The surface this binder covers is a lysine-rich face of two helices and their neighbouring loops. It belongs to a marine metagenome protein containing the C-terminal domain of an acetolactate synthase small subunit.

Target: MKKLVPVHKVADFKRDDKNVIFKEMALFKVVGNNSKKEKALKACKKYNAVILDKTNRSYVIQITALRREIDIMAKNLKKFGLVSVSRTGAVAMTRGSEVFK

Starting 85-residue minibinder: HNLLDLEDKNLSSKAKIFVKIVDQIEDIIFDIFQMIVERIMKRAEGSERESERAIRIIEYIFEIEEYIFNTIERIAEIIVKRLNQ

A model of the two together, with the target as the first chain:
């Protein structure tokens, strides 16, 4: 069995996920009667949801959360008439305030 | 065309009361399920393996909740039609 990857390149590929902050923004469109729309909004309330558009039959709801939380919310909203999801994908930033001297 | 909104304008007084009761029951069930899901998510914080297991459990919980809501709404629709006659 041949080795195809140098050891130092393999070491550079790993970062400690605990030191990285991830966030993702998503837009959810829900369609339904007032009861379903309000339950969808209630489900999103924990994530500081913002209503971007509303009609008699629909809301477009924006949330910002972890990728995992966006995945879970999409499944949660299916029962409340979720018809489309648009999401940015996660953005990342390392923790800490290291100062170079 | 708003056939799905019929319940708002053409409901009898008894049907309106019944719909409000059903909505209150669904709110309670929703709050209970949300509490369970939040507890599971909090317990899985800090562990990647536990987070993946938690997500699968939560997906199953949402399937149960969806089934309950669909069943309640199906039964409620039948009753509303009878009350509206």
């Amino acid at each position: 069995m041949k080795k195809l990857v140098p050891v130092h390149k393999v070491a550079d590929f790993k970062r400690d996920d605990k030191n990285v902050i991830f966030k993702e923004m998503a837009l959810f469109k829900v369609v339904g009667n007032n009861s379903k729309k309000e339950k969808a909004l209630k489900a999103c309330k924990k994530y500081n949801a913002v209503i971007l558009d509303k009609t008699n039959r629909s809301y477009v709801i924006q949330i910002t959360a972890l990728r995992r939380e966006i995945d879970i919310m999409a499944k949660n909203l299916k029962k409340f008439g979720l018809v489309s999801v648009s999401r940015t994908g996660a953005v990342a930033m390392t923790r800490g305030s290291e100062v170079f001297k | 065309h708003n056939l799905l909104d019929l319940e708002d304008k053409n409901l009898s007084s008894k049907a309106k009361i019944f719909v409000k009761i059903v909505d209150q029951i669904e709110d309670i069930i929703f709050d209970i399920f949300q509490m369970i899901v939040e507890r599971i998510m909090k317990r899985a914080e800090g562990s990647e393996r536990e987070s993946e297991r938690a997500i699968r459990i939560i997906e199953y919980i949402f399937e149960i909740e969806e089934y309950i809501f669909n069943t309640i709404e199906r039964i409620a629709e039948i009753i509303v039609k009878r009350l509206n006659q």

Initially, binder helix 1 lies against target Ser35, Lys39 and Lys42, while helix 2 runs along target Arg68, Ile72, Lys75 and Lys79. All structures and outcomes are computed rather than measured, with effects drawn from comparing predicted interfaces. Each step applies swaps to the binder, starting from the best design so far.

## Step 1: Positions 24 and 30

Problem: Would Q24R+F30I make predicted binding worse or better?

Solution: Far better. Both sit in helix 1, where position 24 makes no steady contact either way. Phe30 rests on target Lys42, Ala43 and Phe80; Ile30 rests on Lys39 and Phe80. Binder Asp31 loses its salt bridge to target Lys42. The smaller side chain may seat the helix better, though neither swap is tested alone. Both carry forward.

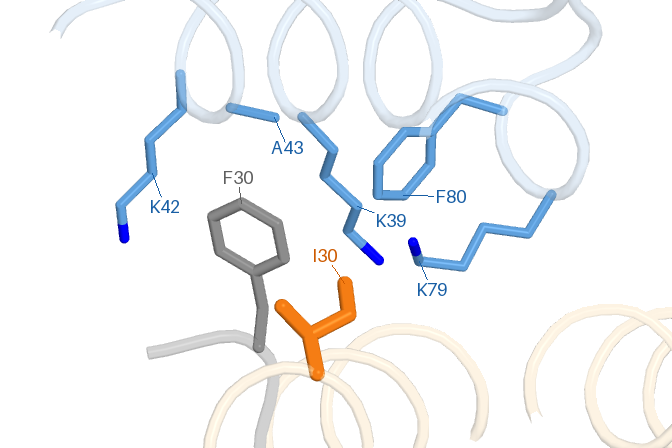
F30I (old side chain gray, new orange) beside target Lys39, Lys42 and Phe80 (blue). These views use one predicted model apiece and draw its polar contacts as dashes; the discussion ignores those that don't recur across predictions.

## Step 2: Positions 6, 52 and 59

Problem: In which direction does L6V+E52L+E59D push predicted binding?

Solution: Downward. Loop position 6 stays clear of the target. In helix 2, Leu52 trades a like-charge approach to target Asp16 for a brush with Arg15. The shorter Asp59 forms a salt bridge with target Lys75, but binder Glu63 loses its own, so the pairing merely moves.

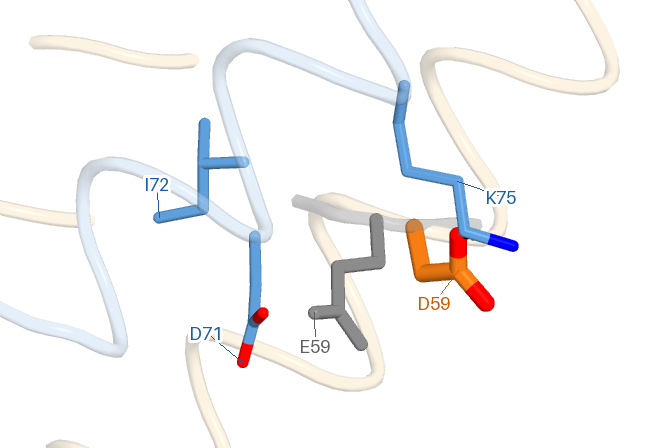
E59D near target Asp71 and Lys75.

## Step 3: Positions 6, 52 and 62

Problem: Would you expect L6M+E52F+F62W to destabilise the complex?

Solution: Yes, severely: no reliable binding arrangement is predicted. Binder Phe62, midway along helix 2, nestles among target Ile72, Lys75 and Asn76. Tryptophan may be too bulky there, but the other swaps could contribute.

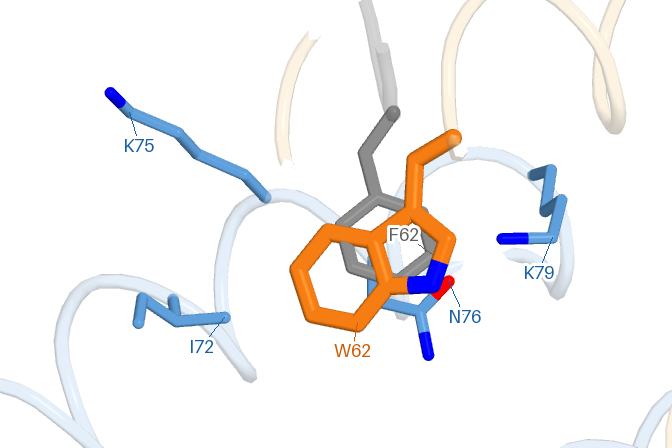
F62W with target Ile72, Lys75 and Asn76.

## Step 4: Position 34

Problem: Does Q34M undermine the predicted binding of the best design so far?

Solution: Yes, badly. Gln34 in helix 1 has no steady partner, while Met34 grazes target Ala43, Lys46, Met73 and Asn76. The binder shifts, and its Phe62 and Glu66 leave target Lys75 and Lys78. The hydrophobic side chain seems to draw helix 1 in at the expense of helix 2.

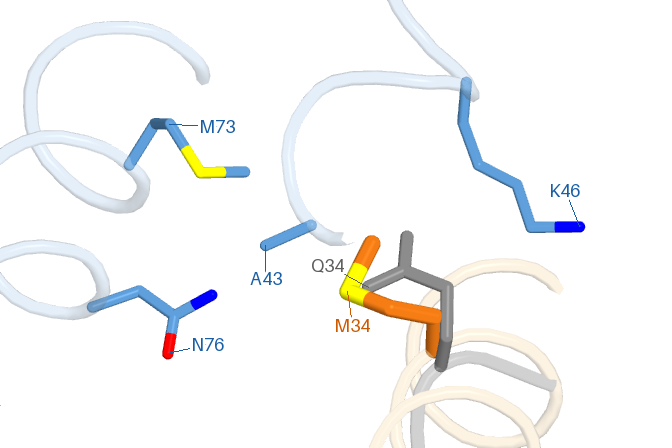
Q34M near target Ala43, Lys46, Met73 and Asn76, with the old binder overlaid on the new pose.

## Step 5: Position 38

Problem: Is predicted binding lower or higher after E38I?

Solution: Much lower. Glu38, a helical turn further along, has no steady contact, whereas Ile38 leans on target Lys46. The binder moves and loses the same helix 2 packing as in step 4, apparently a poor trade.

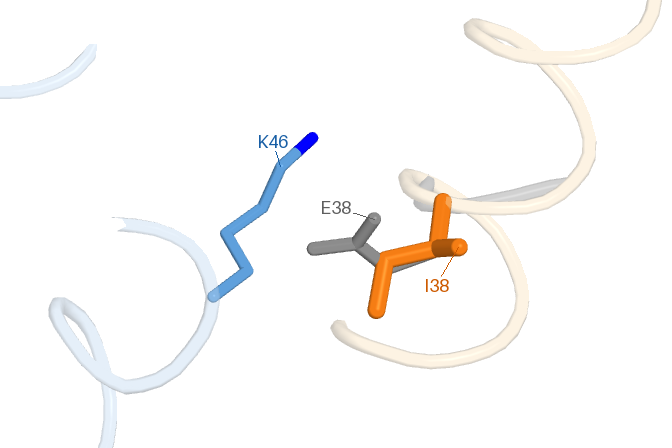
E38I beside target Lys46, with the old binder overlaid on the new pose.

## Step 6: Positions 51 and 69

Problem: What's the predicted binding outcome of S51R+F69Y?

Solution: A reduction. In helix 2, position 51 remains without a partner, while Tyr69 adds target Phe80 to the Lys79 contact that Phe69 makes. The binder shifts, breaking its Glu73 salt bridge to target Lys36, which may outweigh the added packing.

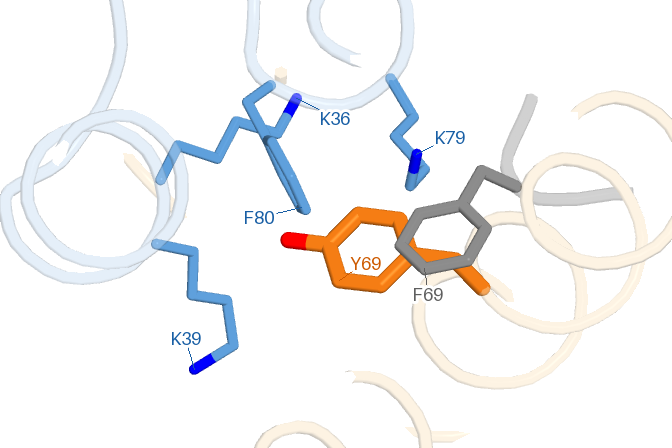
F69Y near target Lys36, Lys79 and Phe80.

## Step 7: Position 59

Problem: Would E59R leave modelled binding worse or better?

Solution: Far worse. Glu59 packs against target Lys75 but lies near the like-charged Asp71. Arginine removes that conflict yet only skims both residues, and binder Glu66 and Glu73 lose their lysine partners. Suiting the positive Lys75 probably matters more than avoiding Asp71.

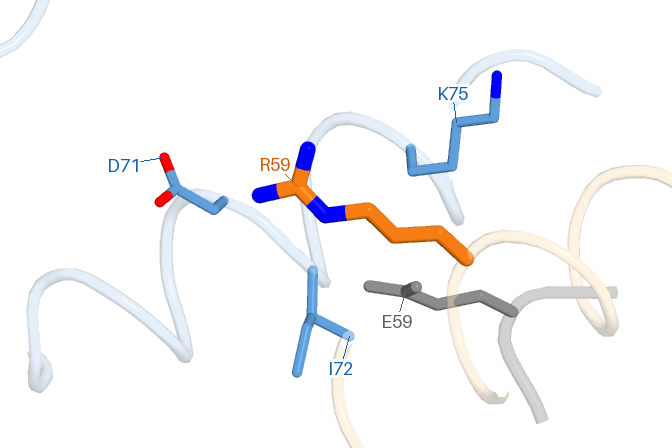
E59R with target Asp71 and Lys75.

## Step 8: Positions 27 and 62

Problem: Which way does D27L+F62W move predicted binding?

Solution: Sharply downward. In helix 1, Asp27's salt bridge to target Lys39 gives way to leucine packing on Glu38, Lys39 and Lys42. Trp62 keeps target Ile72 and Asn76 but loses Lys75 as the binder shifts. Lost charge pairing, added bulk or both could be responsible.

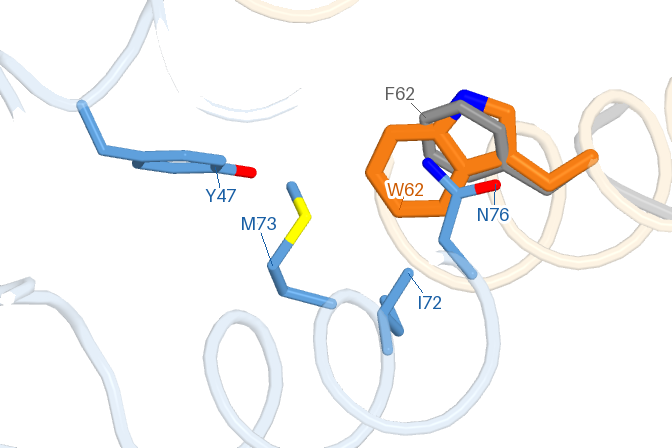
F62W near target Ile72 and Asn76, with the old binder overlaid on the new pose.

## Step 9: Positions 62, 63 and 66

Problem: Should F62Y+E63Y+E66R be expected to destabilise the complex?

Solution: Yes, it is likely destabilised. Tyr62 keeps phenylalanine's partners, but Tyr63 gives up the salt bridge to target Lys75, and Arg66 puts positive charge beside target Lys78. The binder shifts, plausibly because helix 2 loses acids facing lysines.

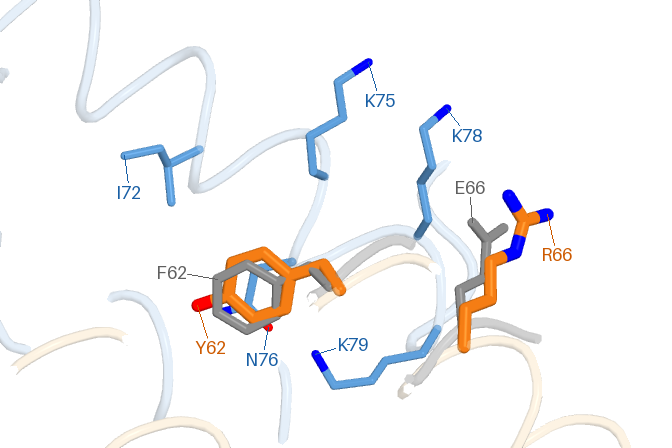
F62Y and E66R with target Ile72, Lys75, Asn76 and Lys78.

## Step 10: Positions 26 and 30

Problem: Does E26I+I30L undercut the predicted binding achieved so far?

Solution: Yes, it does. Ile26 still touches target Lys39 but cannot form glutamate's salt bridge. Leu30 adds target Lys79 to its partners, yet the binder moves and its Glu63 and Glu66 lose their lysines. Extra packing seems not to compensate.

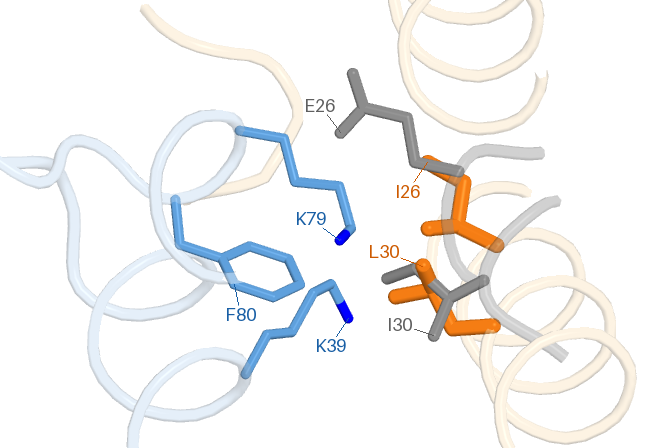
E26I and I30L near target Lys39, Lys79 and Phe80.

## Step 11: Position 23

Problem: Is modelled binding lower or higher with D23K?

Solution: Much lower. Asp23 in helix 1 hydrogen-bonds to target Ser35 and holds Lys39 through both a salt bridge and a backbone hydrogen bond. Lysine keeps none of this, and the binder shifts, probably repelled by Lys39.

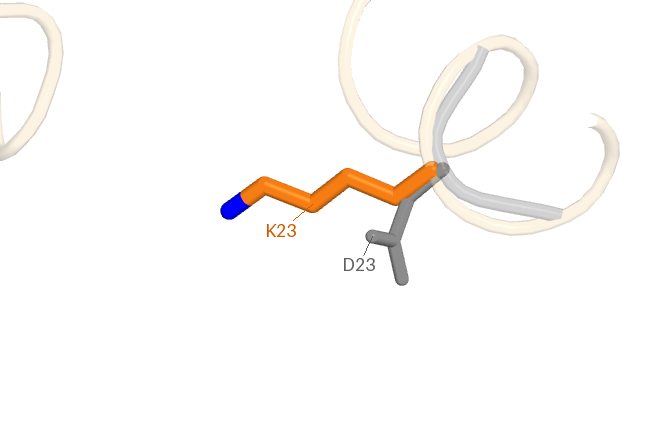
D23K, with the old binder overlaid on the new pose and no target residue close enough to draw.

## Step 12: Position 51

Problem: What does S51E do to predicted binding?

Solution: It improves it. Ser51 has no steady partner, while the longer Glu51 just reaches target Arg68, although binder Ile30 slips off target Lys39. The contact is light, so charge attraction is the likely benefit. S51E carries forward.

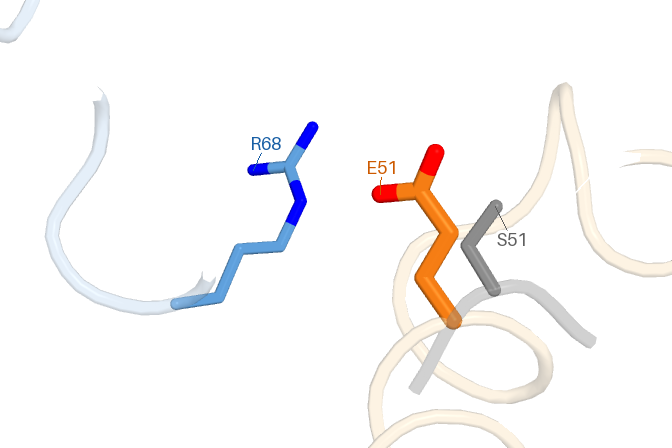
S51E beside target Arg68.

## Step 13: Position 41

Problem: Would M41L make the binder's predicted hold worse or better?

Solution: Neither. Methionine and leucine at this helix 1 position both merely brush target Ile72, so the hydrophobic exchange changes little. Met41 stays.

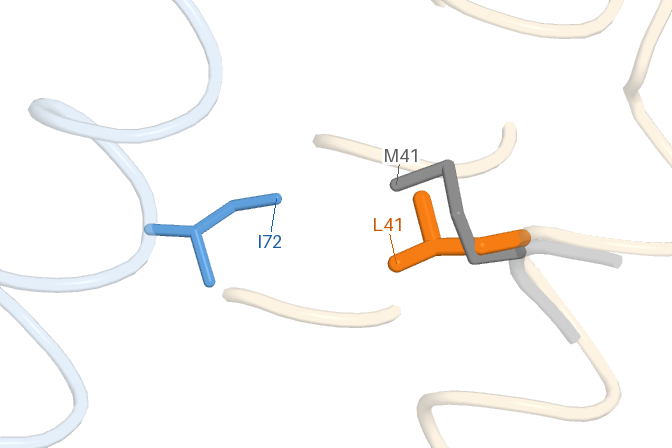
M41L beside target Ile72.

## Step 14: Positions 4, 9 and 55

Problem: In which direction does L4Q+K9E+I55T push computed binding?

Solution: Upward. In the binder's loop, Gln4 reaches target Lys36, which Leu4 does not. Glu9 has no steady contact, though its charge may suit this basic surface. Thr55 keeps isoleucine's packing on target Arg68 and Ile72, while binder Glu51 and Met41 settle onto those residues, respectively. No single swap can be credited, and all three carry forward.

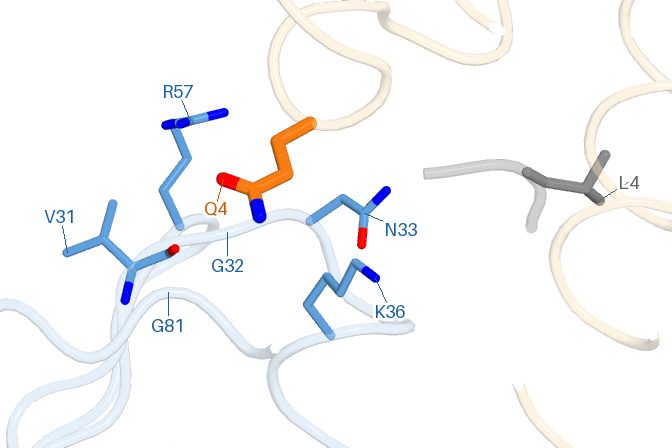
L4Q near target Asn33 and Lys36, with the old binder overlaid on the new pose.

## Step 15: Positions 4 and 41

Problem: Would you expect Q4I+M41I to destabilise the complex?

Solution: No, stability likely stays about the same. Ile4 leaves target Lys36 and grazes Asn33, Ile41 loses target Ile72, and binder Glu26 loses its salt bridge to target Lys39. The contacts do not explain why this costs so little. Neither swap is kept.

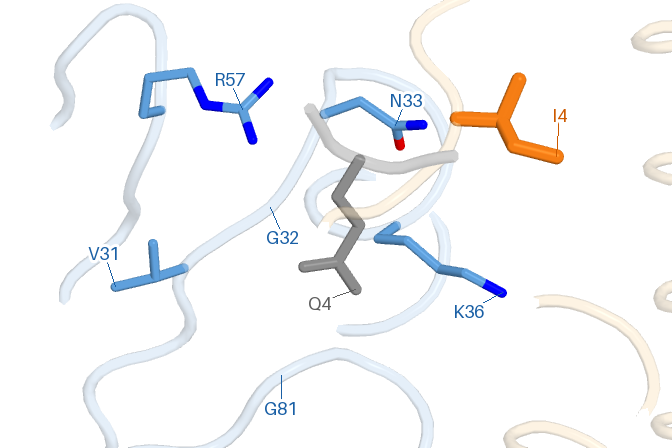
Q4I near target Asn33 and Lys36.

## Step 16: Positions 56, 65 and 69

Problem: Does R56D+E65M+F69M undermine the modelled interface?

Solution: Yes, drastically: the binder can no longer be placed with confidence. Arg56 has no steady partner, but Glu65 and Phe69 both pack on target Lys79, and Glu65 also pairs with its charge. Flexible, neutral methionines may fail to hold that lysine, though no swap is isolated.

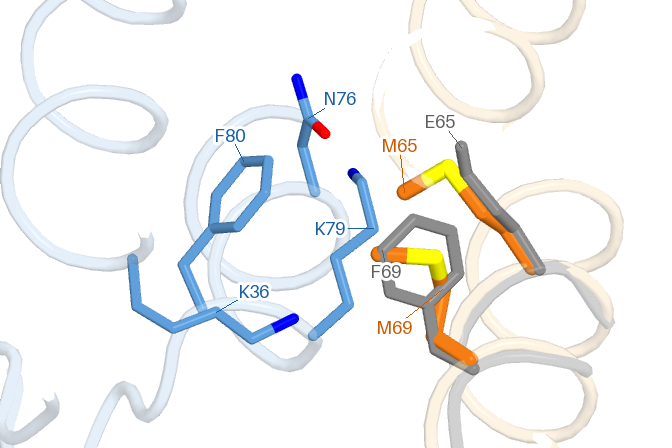
E65M and F69M near target Lys79 and Phe80, with the variant overlaid on the earlier pose.

## Step 17: Position 62

Problem: Is predicted binding lower or higher after F62S?

Solution: Much lower. Serine keeps target Lys75 but loses the ring's packing on Ile72 and Asn76. The binder shifts, and its Thr55 also leaves target Ile72. A small polar side chain apparently cannot fill this site.

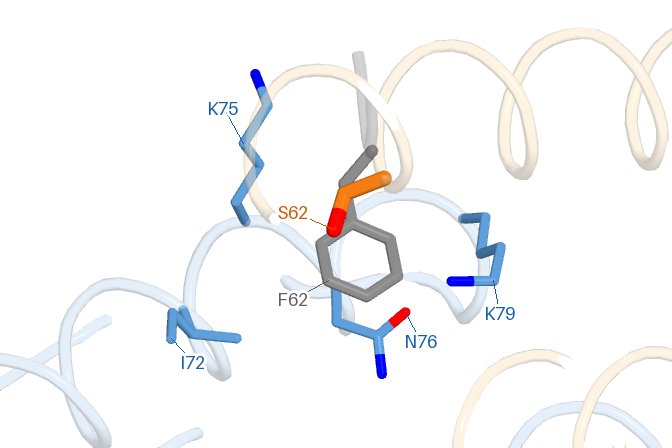
F62S with target Ile72, Lys75 and Asn76.

## What this target wants

The best design overall comes from step 14. It carries L4Q+K9E+Q24R+F30I+S51E+I55T and is predicted to bind far better than the start.

Final design: HNLQDLEDENLSSKAKIFVKIVDRIEDIIIDIFQMIVERIMKRAEGSEREEERATRIIEYIFEIEEYIFNTIERIAEIIVKRLNQ

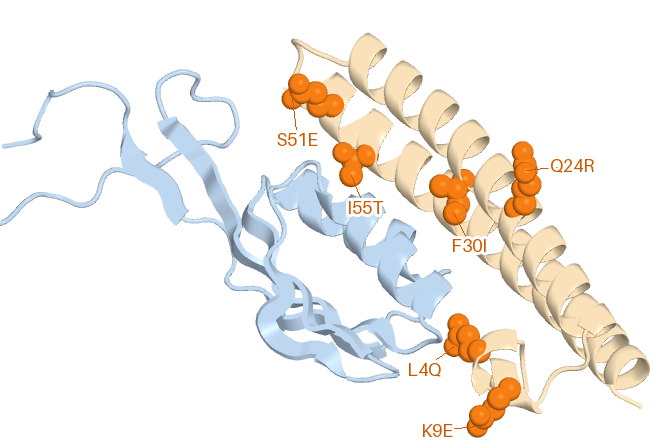
The final complex, with the target pale blue, the binder pale orange and changed side chains as orange spheres.

The predictions favor acidic side chains around a compact hydrophobic centre. Binder Phe62 supplies that centre against target Ile72, Lys75 and Asn76, flanked by Thr55 and Ile58 on target Ile72. Binder Ile30 covers target Phe80, and binder Phe69 rests on target Lys79.

Among the acids, binder Asp23, Glu26 and Asp27 surround target Lys39. Along helix 2, Glu51 faces target Arg68, Glu59 and Glu63 face Lys75, Glu65 faces Lys79, Glu66 faces Lys78, and Glu73 faces Lys36. Binder positions 4 and 41 appear more tolerant.

The predictions disfavor positive charge at binder positions 23 and 59, hydrophobic swaps at 34 and 38, and serine at 62; tryptophan and tyrosine at 62 also fare poorly, though only alongside other swaps. New helix 1 contacts that pull helix 2 off its lysines appear to cost more than they gain.